Side-chain replacements in a nanobody against a Rhizobium aminotransferase

The target was a class III-fold, pyridoxal phosphate-dependent aminotransferase from an unclassified Rhizobium, and the sequence used may represent just one domain.

Target sequence: MAWINFDGGSTIGHQGSECGIILLDEEHSDGARVTLERCVRVPFAITCGLYGSMAHTVFIGSEQEALDTFHAIKTNLDALIAI

Starting nanobody (VHH): QVQLQESGGGLEQAGDSLRLSCAASGLTLSTNNMGWFRQAPGKEREFVAYISSGGDRTYYTNSVKGRFTISRDNAKNTVYLQMNSLKPEDTAVYYCARLIRGGWIDRPGDYDYWGQGTQVTVSS

The site combined strand residues of the target, including His14, Glu27, Arg33 and Thr47 to Leu50, with loop residues such as Phe6, Asp7, Ser17, Glu18 and Tyr51. Numbering ran sequentially along each chain, without an antibody scheme. All structures and binding effects came from computation, and none was measured. The starting nanobody served as the first running best.

Step 1. The replacements were p.Arg101Pro + p.Ile105Pro, both in the binder's CDR3. Arg101 had rested against target Thr11 and His14, hydrogen bonding to the latter, and Ile105 had lain against target Phe6 and Tyr51. The variant was predicted to bind worse and was dropped. It could not be placed reliably on the target. Proline restricts the backbone and removes its amide hydrogen, so either replacement may have distorted the loop.

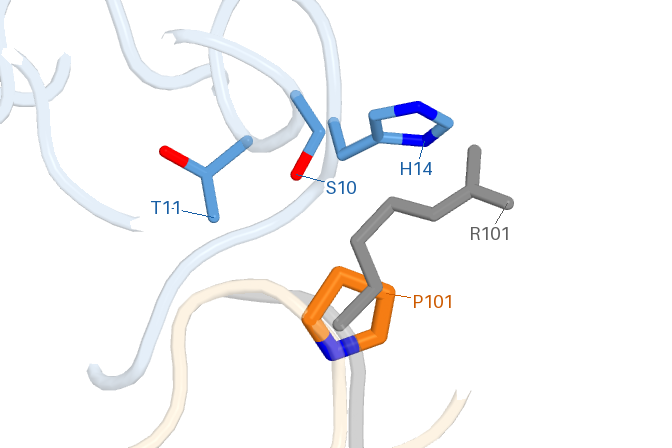
Binder p.Arg101Pro near target Ser10, Thr11 and His14, with the old side chain gray, the new one orange and target residues blue. These views use one predicted model apiece and draw its polar contacts as dashes; the discussion ignores those that don't recur across predictions.

Step 2. In p.Ser52Asn + p.Ile105Phe, CDR2 Ser52 had made no consistent contact, while Ile105 had met target Phe6 and Tyr51. The modeled complex suggested tighter binding, and the pair was carried forward. Asn52 hydrogen bonded to target Asp7, although binder Asn33 stopped doing so, and Phe105 leaned on Tyr51 alone. A longer polar side chain and a ring beside a tyrosine were both plausible gains, but this step could not separate them.

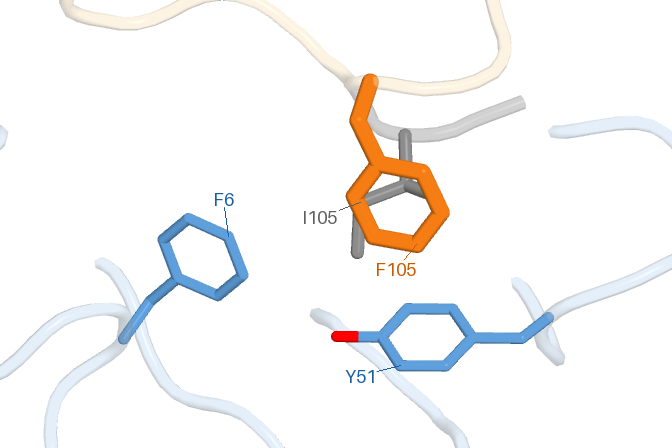
Binder p.Ile105Phe with target Phe6 and Tyr51.

Step 3. Next came p.Tyr50Trp + p.Tyr59Trp in CDR2. Tyr50 had lacked a stable contact, and Tyr59 had hydrogen bonded to target Glu27 and rested on target Tyr51. This binder was a stronger predicted hit and became the running best. Trp50 reached target Phe6, while Trp59 gave up the Glu27 bond and covered Asp30, Gly31 and Tyr51. Binder Asn33 and Ser53 gained hydrogen bonds to target Asp7. The larger rings probably buried more surface, though their separate shares were unknown.

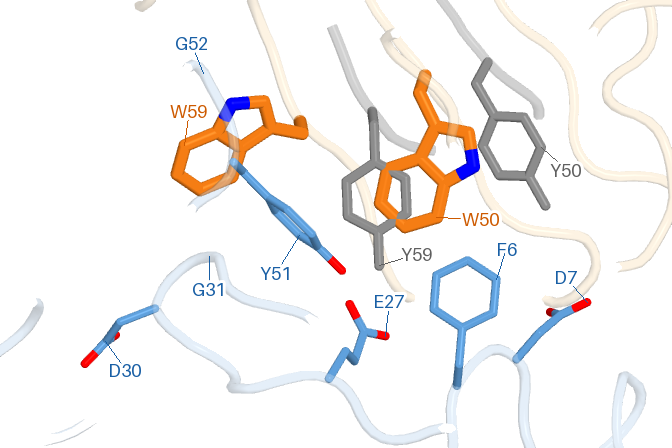
Binder p.Tyr50Trp + p.Tyr59Trp amid target residues including Phe6, Glu27, Asp30, Gly31 and Tyr51.

Step 4. The replacement p.Asp106Gln altered a CDR3 residue that had only grazed target Gly52 and Ser53. It made the binder no better or worse in the prediction and was not kept. Gln106 brushed target Leu50, Tyr51 and Ser53. Binder Gly102 and Trp104 gained hydrogen bonds to target Gln15 and Thr35 respectively, while binder Ser53 lost its bonds to Asp7, so gains and losses may have cancelled.

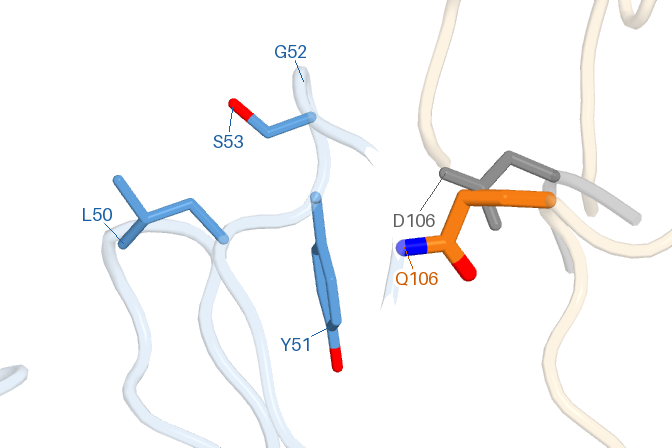
Binder p.Asp106Gln beside target Leu50, Tyr51, Gly52 and Ser53.

Step 5. The replacement p.Arg107Gly removed a CDR3 side chain that lightly touched target Ser17, Glu18, Thr47, Ala55 and Thr57. Interaction with the target was predicted to be disfavored, and Arg107 stayed. Gly107 made no lasting contact. The arginine had formed a salt bridge with Glu18 in the starting model, so the loss of charge may have mattered, as may the added loop flexibility.

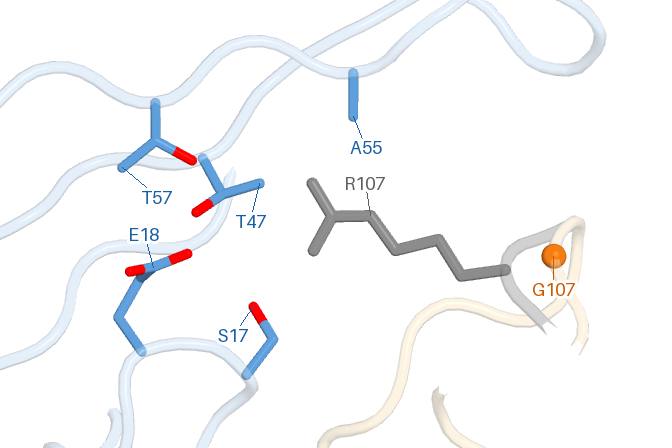
Binder p.Arg107Gly with target Ser17, Glu18, Thr47, Ala55 and Thr57.

Step 6. In CDR1, p.Asn33Trp replaced a hydrogen-bond partner of target Asp7. Swapped into the running best, it impaired computed binding and was discarded. Trp33 lay against target Phe6, Asp7 and Thr11. Binder Asn52 picked up a bond to Asp7, but binder Ser53 lost its own. The carboxylate seemed better served by small polar neighbors than by a bulky ring.

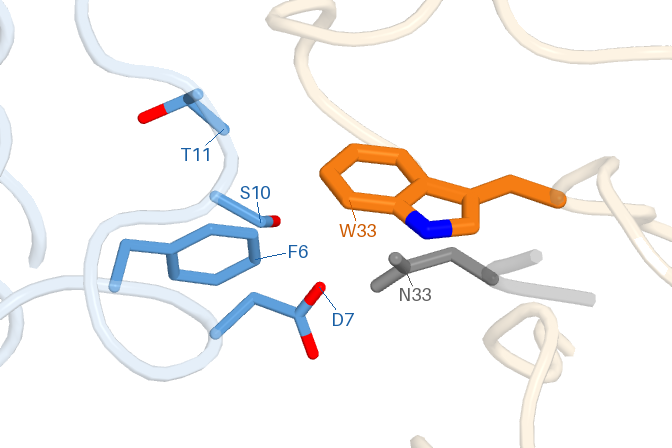
Binder p.Asn33Trp near target Phe6, Asp7, Ser10 and Thr11.

Step 7. The pair p.Gly54Arg + p.Gly102Gln changed two glycines. Gly54 in CDR2 had skimmed target Asp7, and Gly102 in CDR3 had sat close to target Thr11, Gln15 to Ser17, Ile22 and Arg33. The variant was expected to bind far worse and was rejected. No dependable complex emerged. The enclosed surroundings of Gly102 suggested crowding, although Arg54 could also have been responsible.

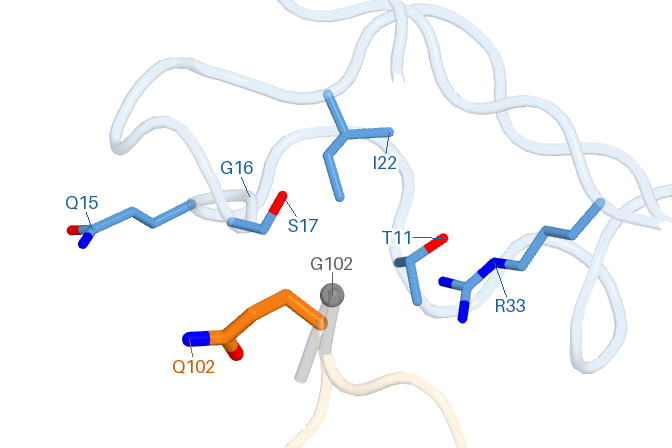
Binder p.Gly102Gln among target Thr11, Gln15, Gly16, Ser17, Ile22 and Arg33.

Step 8. In p.Phe105Asp + p.Arg107Lys, Phe105 had rested on target Tyr51, and Arg107 had made light contacts around target Glu18. The model pointed to looser binding, and neither replacement was kept. Lys107 formed a salt bridge with Glu18, but Asp105 hardly reached Tyr51, and binder Ser53 lost its bonds to Asp7. Trading a ring for a carboxylate was the likelier cost, though the lysine was not tested alone.

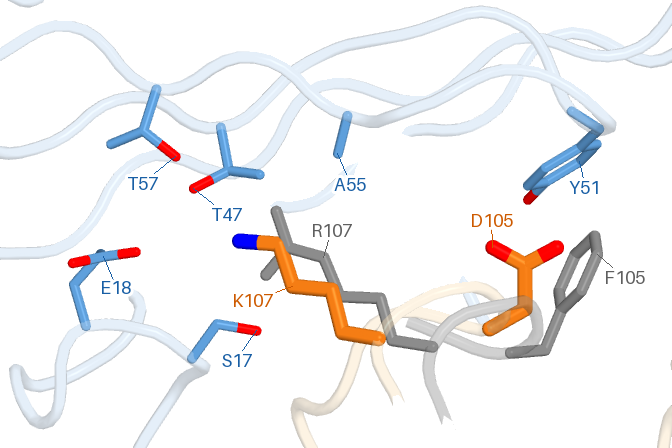
Binder p.Phe105Asp + p.Arg107Lys with target residues including Ser17, Glu18, Tyr51 and Thr57.

Step 9. The single replacement p.Gly102Phe added a ring where the glycine had lightly met target Thr11, Gln15 to Ser17, Ile22 and Arg33. The resulting binder was a far weaker predicted hit and was set aside. Its placement on the target was uncertain. Position 102 alone was therefore enough to upset the model, probably because it offered too little room.

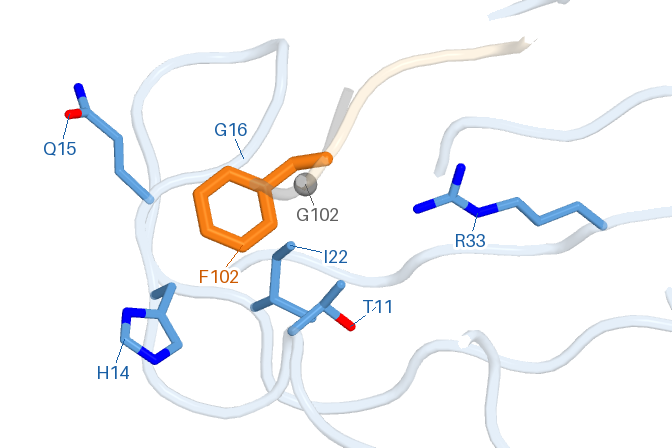
Binder p.Gly102Phe among target Thr11, His14, Gln15, Gly16, Ile22 and Arg33.

Step 10. The replacement p.Gly102Asn put a smaller, polar side chain into the same surroundings, between target Gln15 to Ser17 and Arg33. It made the binder worse in the prediction, and the glycine stayed. Asn102 pressed against target Gly16 and Ser17, while binder Arg101 lost its hydrogen bond to His14. The penalty was milder than with phenylalanine, consistent with a space that suited glycine best.

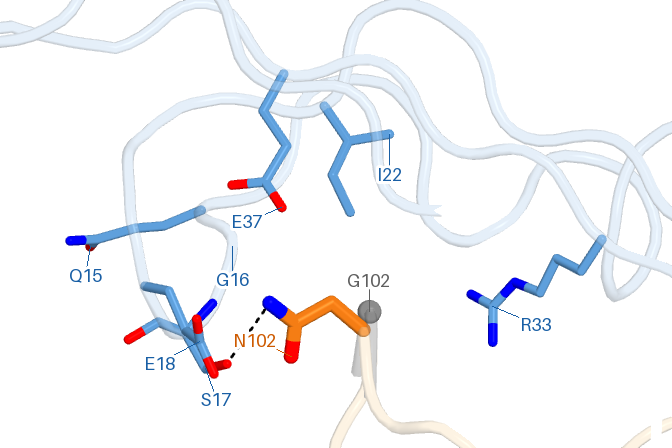
Binder p.Gly102Asn with target residues including Gln15, Gly16, Ser17, Ile22 and Arg33.

Step 11. The neighboring replacement, p.Gly103Ser, concerned a residue whose backbone hydrogen bonded to target Arg33. The predicted interaction was essentially unaffected, and the running best was unchanged. Ser103 kept that bond, and binder Trp104 and Phe105 added contacts with target Gly49 and Phe6 respectively. Because the bond came from the main chain, side-chain identity probably mattered little.

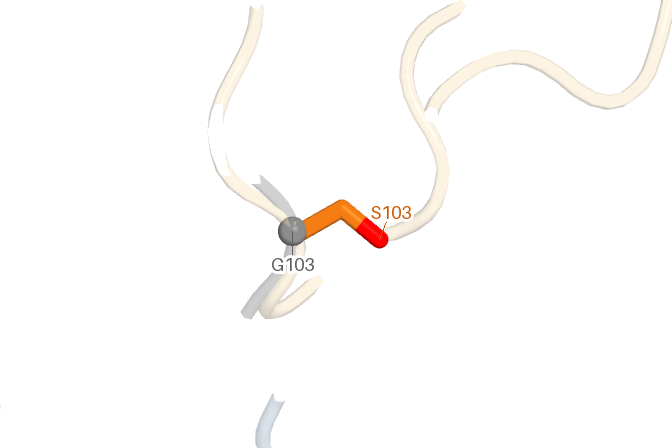
Binder p.Gly103Ser, with no target residue near enough to be drawn.

Step 12. In p.Asn52Ser + p.Arg101Pro, Asn52 had by then only grazed target Asp7, while Arg101 had contacted Thr11 and hydrogen bonded to His14. Introduced into the running best, the pair impaired modeled binding and was dropped. Ser52 still skimmed Asp7, whereas Pro101 kept only a packing contact with His14. As in step 1, suspicion fell on the proline, but it was again accompanied by another replacement.

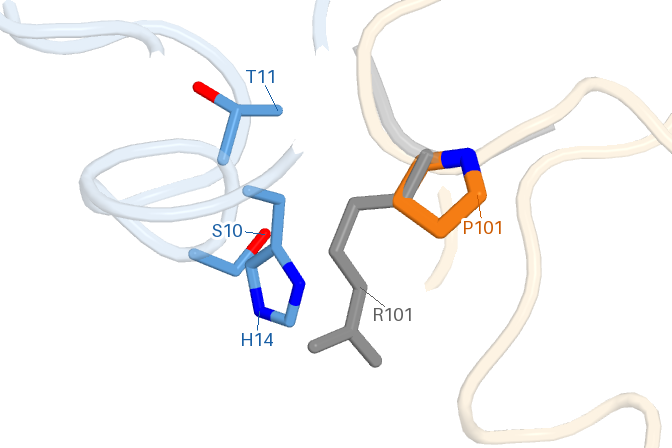
Binder p.Arg101Pro beside target Ser10, Thr11 and His14.

Step 13. The replacement p.Phe105Ile restored the starting residue where the phenylalanine had lain against target Tyr51. The variant was predicted to bind worse, so Phe105 was retained. Ile105 touched both Phe6 and Tyr51, yet the wider reach did not compensate. This isolated a preference for phenylalanine, perhaps because its flat ring fitted the tyrosine better than a branched chain did.

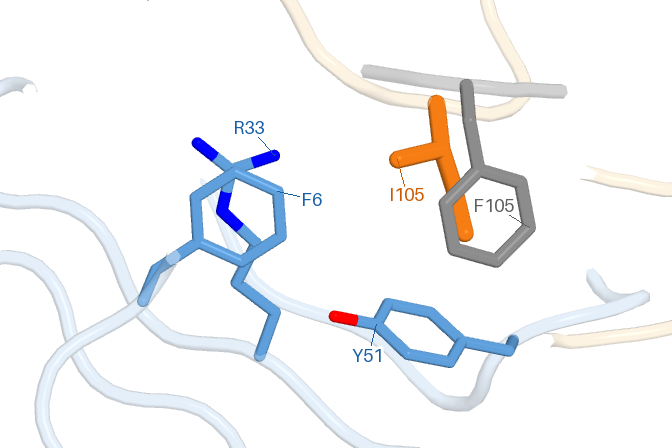
Binder p.Phe105Ile with target Phe6, Arg33 and Tyr51.

Step 14. The pair p.Asp106Asn + p.Asp110Gly removed two CDR3 carboxylates. Asp106 had been in slight contact with target Gly52 and Ser53, and Asp110 with target Ser17. The calculation suggested much looser binding, and the pair was rejected. No trustworthy binding geometry was found, which such light contacts did not explain. Since position 106 had tolerated losing its charge in step 4, a role for Asp110 in shaping the loop was one possibility.

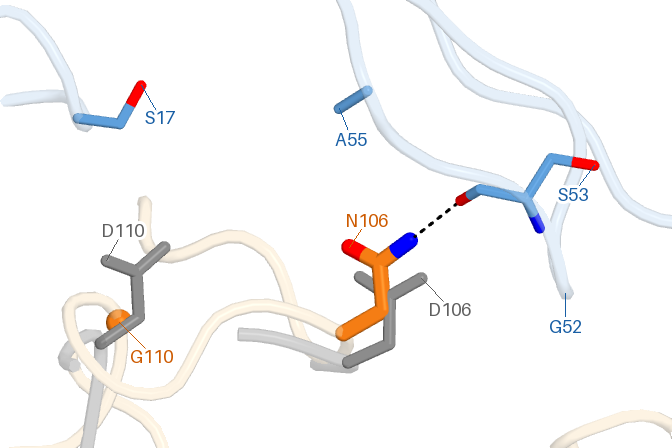
Binder p.Asp106Asn + p.Asp110Gly near target Ser17, Gly52, Ser53 and Ala55.

Step 15. The replacement p.Tyr111Phe removed a hydroxyl from a CDR3 residue with no persistent target contact. This binder was a stronger predicted hit and became the running best. Phe111 also stayed clear of the target, so the contacts offered no explanation. An indirect effect on how the loop sat against the nanobody was conceivable.

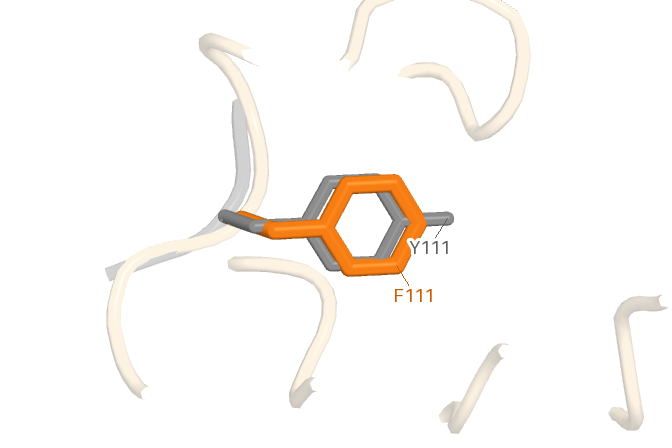
Binder p.Tyr111Phe, which has no target residue close enough to show.

Step 16. In p.Gly103Glu + p.Asp106Glu, the Gly103 backbone had bonded to target Arg33, and Asp106 had come to hydrogen bond with the backbone of target Gly52. The pair left predicted binding about the same and was not kept. Both bonds survived, Glu103 met target Ser17, and Glu106 lay against Tyr51, while binder Arg101 lost contact with Thr11. Both positions appeared to have room for longer side chains, with no net benefit from this combination.

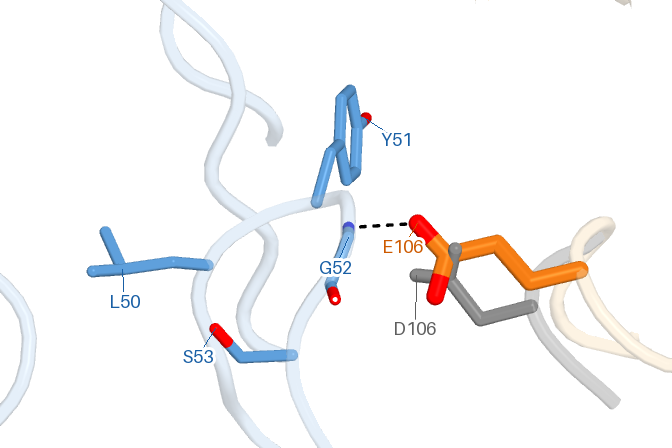
Binder p.Asp106Glu beside target Leu50, Tyr51, Gly52 and Ser53.

Step 17. The replacement p.Asp106Gln was made again, now alongside Phe111, where the aspartate had bonded to the backbone of target Gly52. Interaction with the target was predicted to be favored, and the replacement was kept. Gln106 hydrogen bonded to the backbone of target Leu50 and rested on Tyr51. Binder Gly102 gained a main-chain bond with target Ser17, and Trp104 engaged Thr35. The longer amide, which can donate hydrogen bonds, probably suited this backbone, but the neutral result in step 4 suggested that the benefit depended on context.

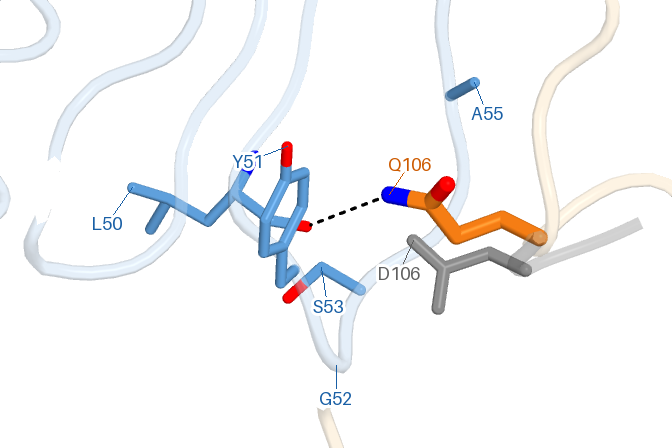
Binder p.Asp106Gln with target Leu50, Tyr51, Gly52, Ser53 and Ala55.

The design from step 17 was the best overall, carrying p.Tyr50Trp + p.Ser52Asn + p.Tyr59Trp + p.Ile105Phe + p.Asp106Gln + p.Tyr111Phe. It was predicted to bind far better than the starting nanobody, and its interface was modeled with confidence.

Final sequence: QVQLQESGGGLEQAGDSLRLSCAASGLTLSTNNMGWFRQAPGKEREFVAWINSGGDRTWYTNSVKGRFTISRDNAKNTVYLQMNSLKPEDTAVYYCARLIRGGWFQRPGDFDYWGQGTQVTVSS

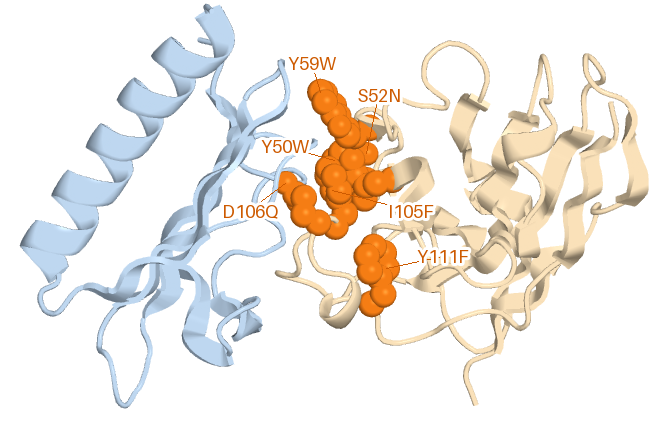
The whole final complex, with the target pale blue, the binder pale orange and side chains that differ from the start as orange spheres.

Overall, the predictions favored aromatic binder residues around the target's own rings: Trp50 at Phe6, and Trp59 and Phe105 at Tyr51, with the tryptophans tested only together. Binder Trp104, never varied, covered target Arg33, Thr35, Thr47, Cys48 and Ala55. Target Asp7 drew small hydrogen-bonding partners, binder Asn33 and Ser53. Target Glu27 and Glu18 paired with binder Arg57 and Arg107, and binder Arg101 lay along target Thr11 and His14. The models also favored glycine at binder position 102, phenylalanine at 111 and, in its company, glutamine at 106, while position 103 was permissive.

The predictions argued against added side chains at binder position 102, tryptophan at 33, isoleucine at 105 and glycine at 107. On the weaker evidence of paired replacements, they also discouraged proline at 101 or 105, aspartate at 105, and the loss of Asp110, which hydrogen bonded to target Ser17 in the final model.